The target surface that this antibody Fv covers is almost entirely helix, with hydrophobic side chains lying among charged ones. It belongs to a PH domain-containing protein from the Terrabacteria group, and the sequence here may be just one domain. All structures and outcomes are computed, and none has been checked by experiment.

Target: MKNVTKDERENWIINIENTASTISSQLGSAVVDGVFQRYGAHSVENLNPSDLPDVFSELYAIEADLR

Starting design: VH: QVQLVQSGAEVKETGESLNISCKVSGNSYTYFSVSWVRQMPGNGLEWMGRISLDLSKANYRPSFQGHVTISADKSTSTAYLQWRSLKASDTAMYYCARRVYYSGSSSSENKETGIWGQGTMVTVSS VL: EIVMTQSPLTLPVTPGAPASISCRSSQSLLVNPNFSFLDWYLQKPGQSPQLLIYLASNRASGVPDRFSGSGSGTDFTLKISRVEAEDVGVYYCMQTVYPIDFGQGTRLEIK

Here is the predicted structure of the unmutated complex.
């Protein structure tokens, strides 16, 4: 497990939010909520910083299906 | 635990149709997509396309567009790869794979990493 | 149309020695300024492929720490610090930026 700096955390959160917004607009918020729930979170702010890269990767893979 | 179970090996002749399947069992994900990957004898891996089980919409590598059909039945959690008319060059191993989900969680008990089916060997003779 | 080029295509290695496999993409795999969408897979003889490394440098769950990935943008390296007999197989890099594509594979052999 890798510690995430404050600047890295902020960058991951911005990218997660942008990707999640795209997914929610096309598939509904339940898909995004499901991803967060597997990491024990209700929102991006609740995510453990060490999980942020994994959460982004999952959301990015879903967004890629939309393109 | 999620598993992808593929239909059995096929021996066919040129011009015949074929439908092979990939059943997703134990799915705990809200969203799921399946890719199909071809491996011709002695060759590397080639991504063919993917389908979202939720959208029932496929995306194809351009070289496979029109040659195969990728479909899904969400009610049975099954993805399909179909040929209307097989060619000898379709002889290959075919894998279904979960769209790569990056599960590097710190918990070793929740190992949910890239999942591949066992493969379906398709042999097409002239 | 991103072309993925691996080298070497065949890699004979003495047991216990380090190994290094290169993957180069014809276009940058960076998504936003900091994320390279490049994964590494191992296909052992007679088996389905298995994920080793994702996002260029992150080990998948259960992958031994002797495996490491590095690189960014267009040039990527997979390293094995001490090759073991169980590491025999074909290693593929794969990009997920514009339709998924694999490198040609690198066959690792014990010599």
């Amino acid at each position: 497990m890798k510690n995430v700096t404050k600047d890295e955390r902020e960058n991951w959160i911005i990218n997660i939010e942008n990707t999640a917004s795209t997914i929610s607009s096309q598939l509904g918020s339940a898909v995004v909520d499901g991803v967060f729930q597997r990491y024990g979170a209700h929102s991006v702010e609740n995510l453990n910083p060490s999980d942020l890269p994994d959460v982004f990767s999952e959301l990015y893979a879903i967004e890629a299906d939309l393109r | 635990q999620v598993q992808l179970v593929q239909s059995g090996a096929e021996v066919k002749e040129t011009g015949e149709s074929l439908n092979i399947s990939c059943k997703v069992s134990g799915n705990s994900y809200t969203y799921f997509s399946v890719s199909w990957v071809r491996q011709m004898p002695g060759n590397g891996l080639e991504w063919m396309g993917r389908i979202s089980l939720d959208l029932s919409k496929a995306n194809y590598r351009p070289s496979f567009q029109g040659h195969v059909t990728i479909s899904a039945d969400k009610s049975t959690s099954t993805a399909y790869l179909q040929w209307r008319s097989l060619k000898a060059s379709d002889t290959a191993m075919y894998y279904c794979a979960r769209r790569v989900y990056y599960s590097g969680s710190s918990s070793s008990e929740n190992k949910e990493t890239g999942i591949w089916g066992q493969g379906t060997m398709v042999t097409v003779s002239s | 149309e991103i072309v993925m080029t691996q080298s070497p295509l065949t890699l004979p290695v003495t047991p216990g020695a380090p190994a290094s496999i290169s993957c180069r993409s014809s276009q940058s795999l960076l998504v936003n300024p900091n994320f390279s969408f490049l994964d590494w897979y191992l296909q052992k003889p007679g088996q389905s492929p298995q994920l080793l490394i994702y996002l260029a440098s992150n080990r998948a769950s259960g992958v031994p720490d002797r495996f490491s990935g590095s690189g960014s943008g267009t040039d990527f390296t997979l390293k094995i610090s001490r090759v073991e007999a169980e590491d025999v197989g074909v290693y593929y890099c794969m990009q997920t930026v514009y339709p998924i594509d694999f490198g040609q594979g690198t066959r690792l052999e014990i010599k």

Numbering runs sequentially along each chain. Binder residues are marked VH or VL, and all others are the target's. The starting design has no reliable predicted pose.

## Design 1: two arginines

Does VH S33->R/S103->R improve the predicted fit to the target?

Result: No, predicted binding worsens. Small serines in CDR-H1 and CDR-H3 become long, positive side chains. Neither version docks convincingly, so contacts cannot explain the drop.

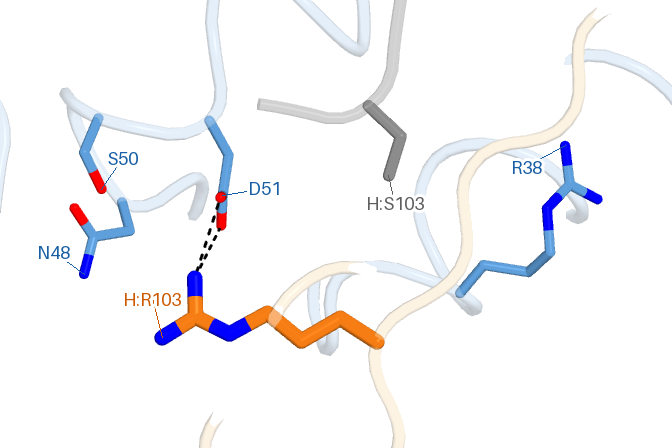
VH S103->R near target R38, N48, S50 and D51, with the old binder laid onto the new pose; the old side chain is gray, the new one orange and the target blue. Only one of the repeated predictions is pictured each time, with dashes for its possible hydrogen bonds; the description keeps to bonds found in a majority of the models.

## Design 2: isoleucine in CDR-H3

Would swapping the starting design for VH Y102->I improve predicted binding?

Result: No, it is a lateral change. The isoleucine, a branched hydrocarbon in place of an aromatic ring, only grazes Y39.

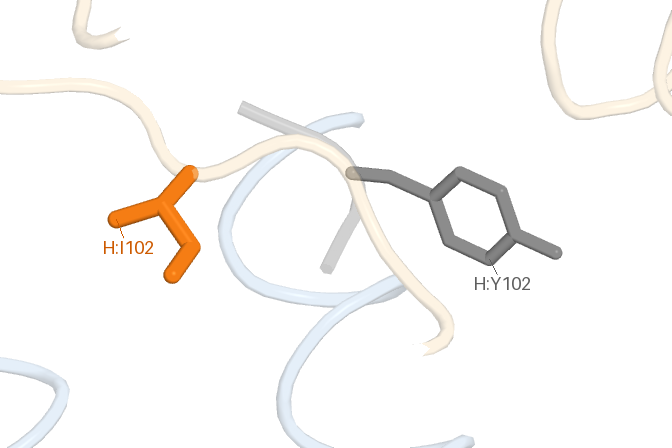
VH Y102->I, with the old binder laid onto the new pose and no target residue close enough to draw.

## Design 3: methionine in CDR-H3

Were the binder to carry VH S106->M, how would it fare?

Result: Likely on par with the start. The flexible, hydrophobic side chain still leaves the model unsure where the antibody sits.

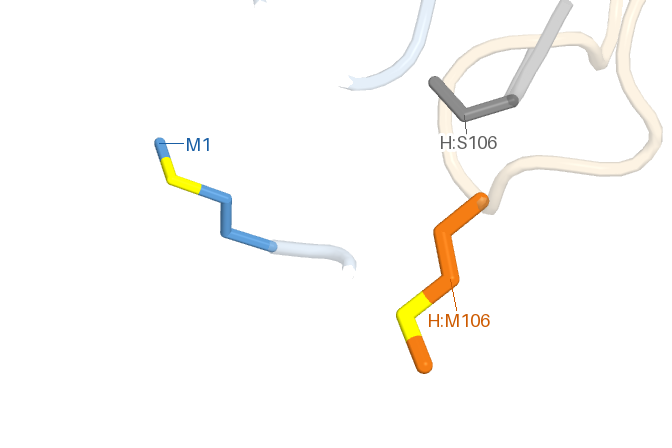
VH S106->M with target M1.

## Design 4: leucine in CDR-H1

Is VH Y29->L expected to keep, gain or lose binding?

Result: It is likely to keep the same level. The leucine rests against R38, but that brings no clear advantage, and the starting design remains the best so far.

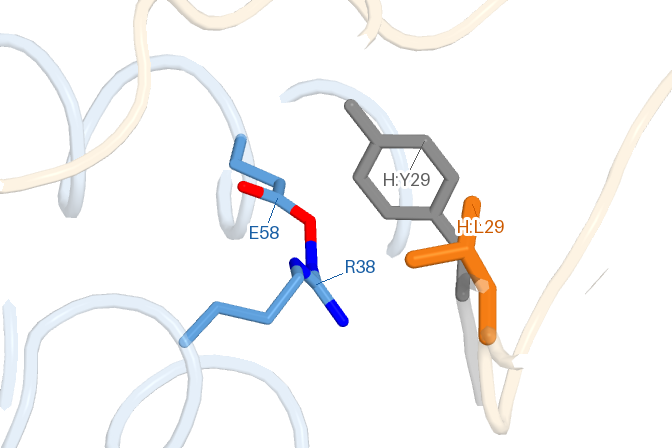
VH Y29->L with target R38 and E58.

## Design 5: glycine and methionine

Does VH S103->G/VL N32->M improve the modelled interface?

Result: Yes, predicted binding improves, and both substitutions carry forward. There is now a credible pose, with VL M32 in CDR-L1 nestled against N11, W12, N15 and F56. Methionine plausibly suits those aromatic rings better than polar asparagine does. VH G103 just brushes Y39 and D54, and may help CDR-H3 bend. Neither change is tested alone, so the credit is shared.

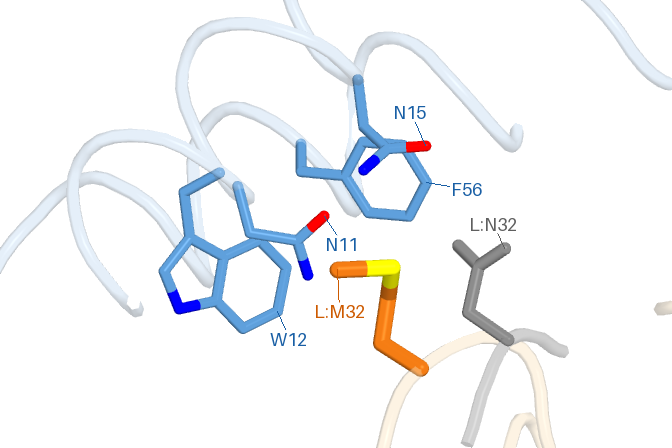
VL N32->M with target N11, W12, N15 and F56, the old binder laid onto the new pose.

## Design 6: moving a positive charge

Would VH K57->F/Y102->K be a predicted improvement on the best design so far?

Result: No, it is a sideways move. In CDR-H2, VH position 57 trades a faint contact with L66 for one with D65. VH Y102 only skims D54, S57 and E58, and its lysine replacement lands near the similarly charged R38. That looks unfavorable, yet the pair shows no net cost.

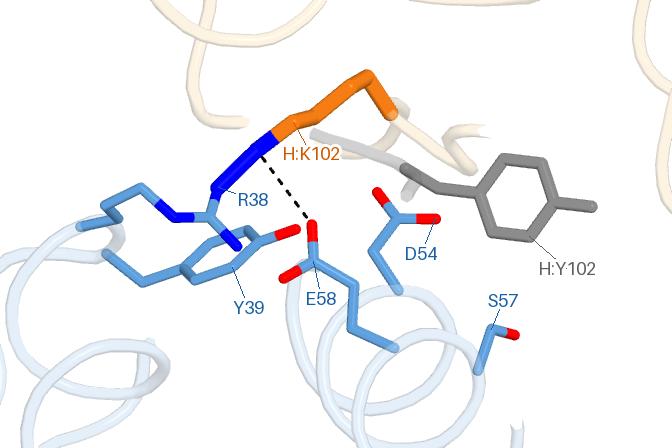
VH Y102->K with target R38, Y39, D54, S57 and E58.

## Design 7: isoleucine and aspartate

How would a binder carrying VH Y31->I/G103->D fare?

Result: Likely far worse than the best design so far, with no dependable pose left. VH Y31 lies against L27, V31, I62 and D65 and hydrogen bonds to D65, which isoleucine's side chain cannot do. Aspartate at VH 103 also puts negative charge where glycine sat near D54. Either could be responsible.

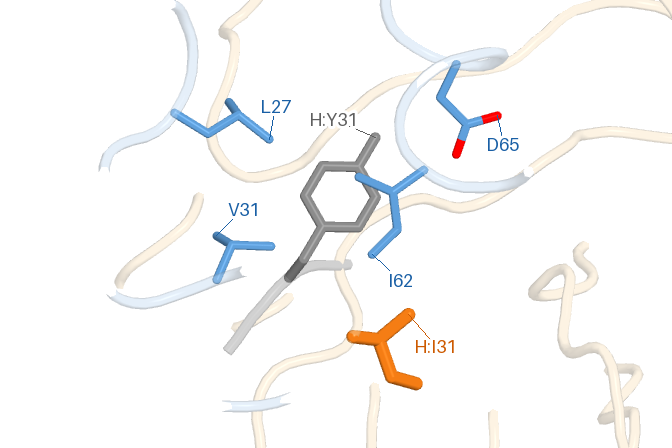
VH Y31->I with target L27, V31, I62 and D65, the variant laid onto the earlier design's pose.

## Design 8: phenylalanine in CDR-H3

Should VH S105->F keep, gain or lose predicted binding?

Result: It is likely to keep it. The serine hydrogen bonds to D51 through both backbone and side chain, while phenylalanine merely grazes that residue. Those bonds therefore seem dispensable.

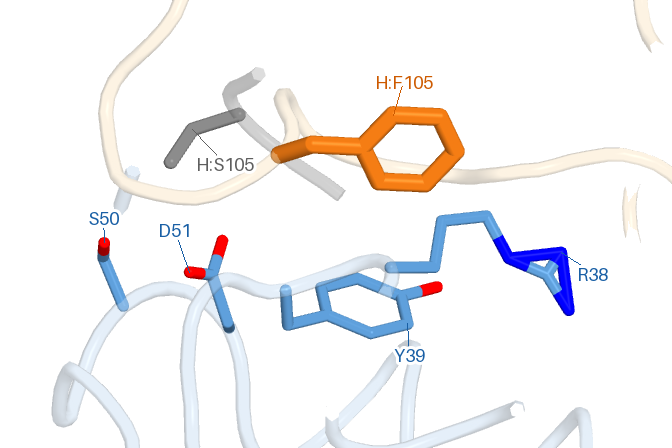
VH S105->F with target R38, Y39, S50 and D51.

## Design 9: three hydroxyl side chains

Does VH T30->S/VL F35->Y/VL F37->T improve the predicted fit?

Result: No, predicted binding is about unchanged. VL Y35 stays on W12 and S57, exchanges P53 for F56 and adds a hydrogen bond to S57. The smaller VL T37 holds Y60 but loses S57, and VH S30 sits as loosely as the threonine did. Elsewhere, VH L55 reaches L66 and VH Y102 reaches R38, while VH R99 slips off A61. Gains and losses may cancel.

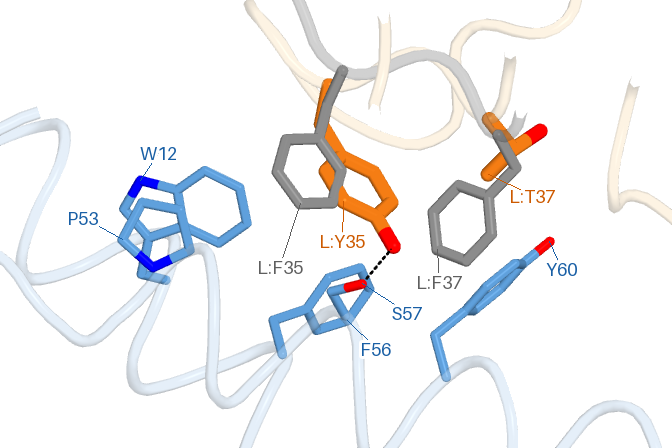
VL F35->Y/F37->T with target W12, P53, F56, S57 and Y60.

## Design 10: tyrosine in CDR-H3

Would switching to VH G104->Y improve predicted binding?

Result: No, it is another lateral change. The glycine's backbone hydrogen bond to Y39 gives way to slight contacts with Y39, D51 and D54. The loop apparently has room for a ring here but little use for it.

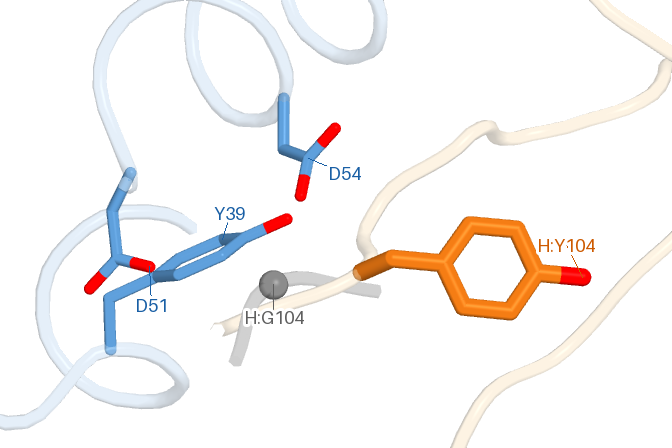
VH G104->Y with target Y39, D51 and D54.

## Design 11: an extra methyl in CDR-H2

Were the binder to carry VH S52->T, how would it compare?

Result: Likely better, and it becomes the best design so far. Serine makes no lasting contact, and threonine only just reaches L27. More happens in CDR-H3, where VH Y102 settles on A61, VH S105 settles on Y39 and VH S106 hydrogen bonds to R38. The benefit may thus be indirect, through a shift in how the loops sit.

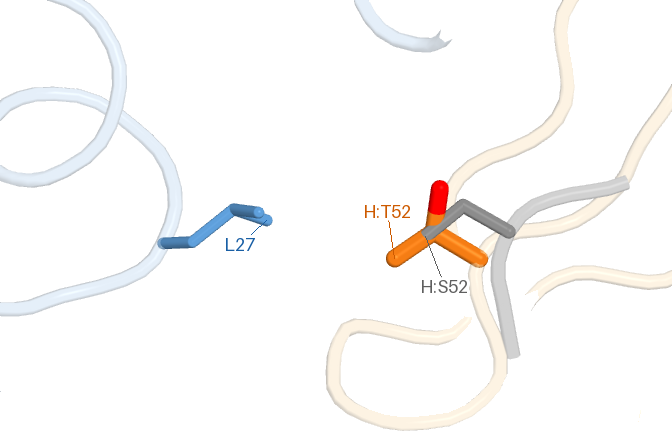
VH S52->T with target L27.

## Design 12: histidine in CDR-L1

Is VL V31->H expected to keep, gain or lose binding?

Result: It is likely to lose a great deal, and the pose becomes unreliable. VL V31 fits against the rings of F56 and Y60. Histidine is larger and more polar, so this single change suggests that the spot needs a compact hydrophobic side chain.

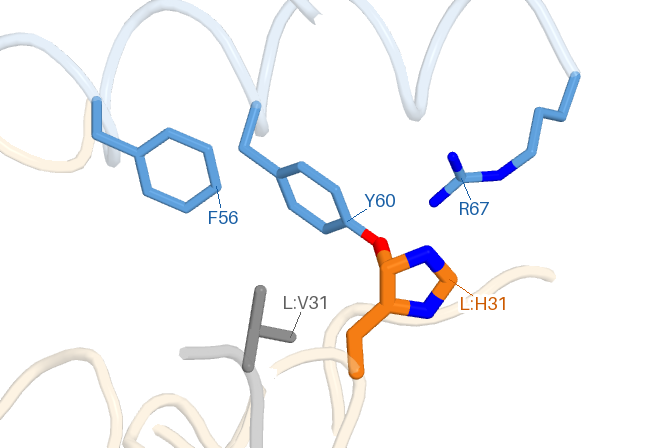
VL V31->H with target F56, Y60 and R67.

## Design 13: resizing side chains in three loops

Does VH Y29->M/VH L55->Y/VL V31->A improve the modelled interface?

Result: No, predicted binding worsens sharply and no trustworthy pose remains. Methionine cannot reproduce the hydrogen bonds from VH Y29 to R38 and E58. Tyrosine adds bulk where VH L55 meets Q26 and L27, and alanine offers F56 and Y60 less surface than valine. The blame cannot be divided among them.

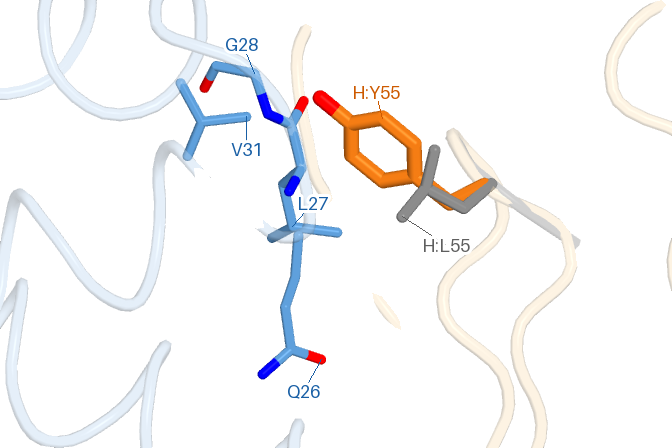
VH L55->Y with target Q26, L27, G28 and V31, the variant laid onto the earlier design's pose.

## Design 14: proline, isoleucine and serine

Would VH T30->P/VL F35->I/VL T96->S be a predicted improvement on the best design so far?

Result: Yes, a large one, and all three carry forward. Where threonine skimmed V31 and G34, VH P30 presses against G34, V35 and R38. Its ring may fit the space above the target's glycine while stiffening CDR-H1. VL I35 keeps W12 but gives up P53, F56 and S57, and VL position 96 still only brushes A64.

CDR-H3 shifts too. VH Y102 forms a backbone-to-backbone hydrogen bond with E58, and VH E109 makes a salt bridge with R38. Lost are the contacts of VH Y31 with V31, VH S105 with Y39 and VH S106 with R38. The gain belongs to the trio as a whole.

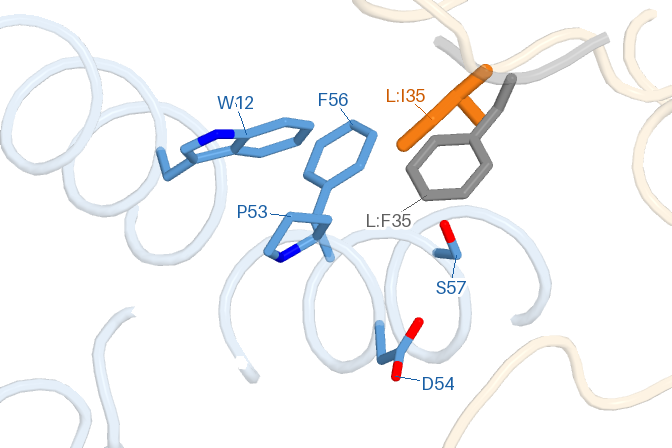
VL F35->I with target W12, P53, D54, F56 and S57.

## Design 15: isoleucine, arginine and glycine

How would a binder with VH L55->I/VH S106->R/VL P99->G fare?

Result: Likely better, so all three are kept. VH I55 sits on L27 as the leucine did, and neither of the other positions contacts the target steadily before or after. VH K57 gains a hydrogen bond to the backbone of L66, but the contacts otherwise say little about the improvement.

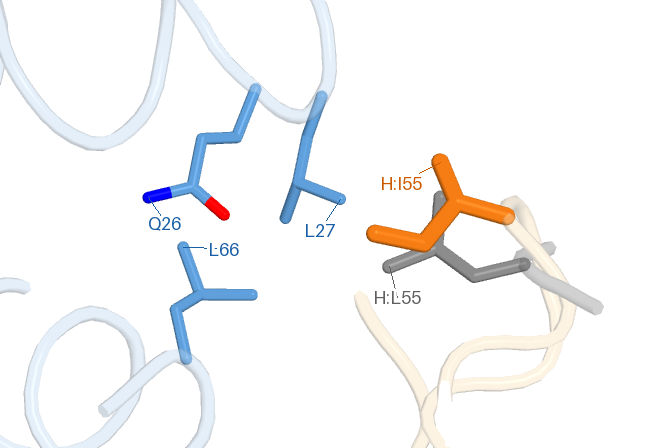
VH L55->I with target Q26, L27 and L66.

## Design 16: glutamine, arginine and leucine

Is VH Y31->Q/VH G103->R/VL V31->L expected to keep, gain or lose binding?

Result: It is likely to lose heavily. Glutamine only grazes L27, V31 and I62, giving up the tyrosine's close packing and its hydrogen bond to D65. VH R103 lies against E58 but brings positive charge close to R38, while VL L31 retains F56 and Y60.

VH Y29 also loses its packing on E58, and VH P30 comes off G34 and V35. New contacts from VH S33 and VH R99 to D65, and from VH R50 to the A64 backbone, do not compensate. The contacts point toward the VH changes, though neither is isolated.

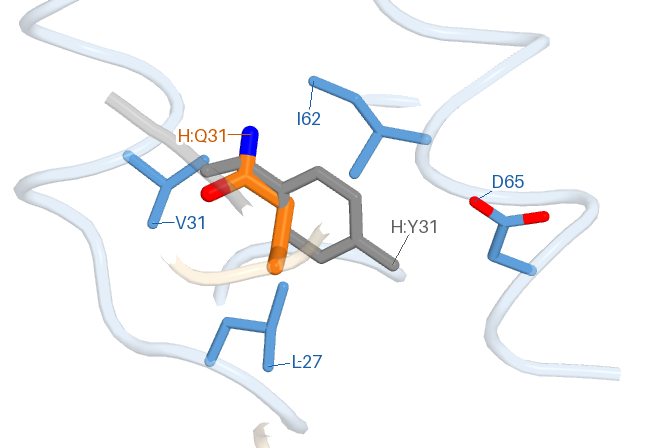
VH Y31->Q with target L27, V31, I62 and D65.

## What this target wants

Design 15 is the best overall, with predicted binding far better than the start and a confidently modelled interface. It carries VH T30->P/S52->T/L55->I/S103->G/S106->R and VL N32->M/F35->I/T96->S/P99->G.

Final design: VH: QVQLVQSGAEVKETGESLNISCKVSGNSYPYFSVSWVRQMPGNGLEWMGRITLDISKANYRPSFQGHVTISADKSTSTAYLQWRSLKASDTAMYYCARRVYYGGSRSSENKETGIWGQGTMVTVSS VL: EIVMTQSPLTLPVTPGAPASISCRSSQSLLVMPNISFLDWYLQKPGQSPQLLIYLASNRASGVPDRFSGSGSGTDFTLKISRVEAEDVGVYYCMQSVYGIDFGQGTRLEIK

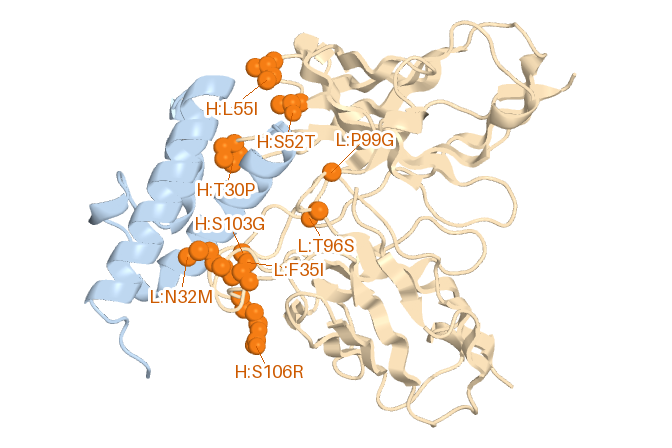
The whole final complex, with the target pale blue, the binder pale orange and side chains that differ from the start as orange spheres.

The predictions favor hydrophobic CDR-L1 side chains over the target's aromatic patch: valine at VL 31 against F56 and Y60, methionine at VL 32 against W12 and F56, and isoleucine at VL 35 against W12. VL F37 and VL V97 complete the cover of Y60.

On the VH side, they favor tyrosine at 29 against R38 and E58, proline at 30 over G34 and V35, and threonine at 52 and an aliphatic residue at 55 near L27. Tyrosine at VH 31 both packs on L27 and I62 and hydrogen bonds to D65. That aspartate is the polar hub of the modelled interface, also taking salt bridges from VH R50 and VH R99 and hydrogen bonds from VH S33 and VH Y101.

The clearest thing to avoid is histidine at VL 31. Replacing VH Y31 or putting a charge at VH 103, where the best design has glycine, also accompanies predicted losses, though only in combination with other changes. Large rings at VH 104 and 105 are tolerated but bring no predicted gain.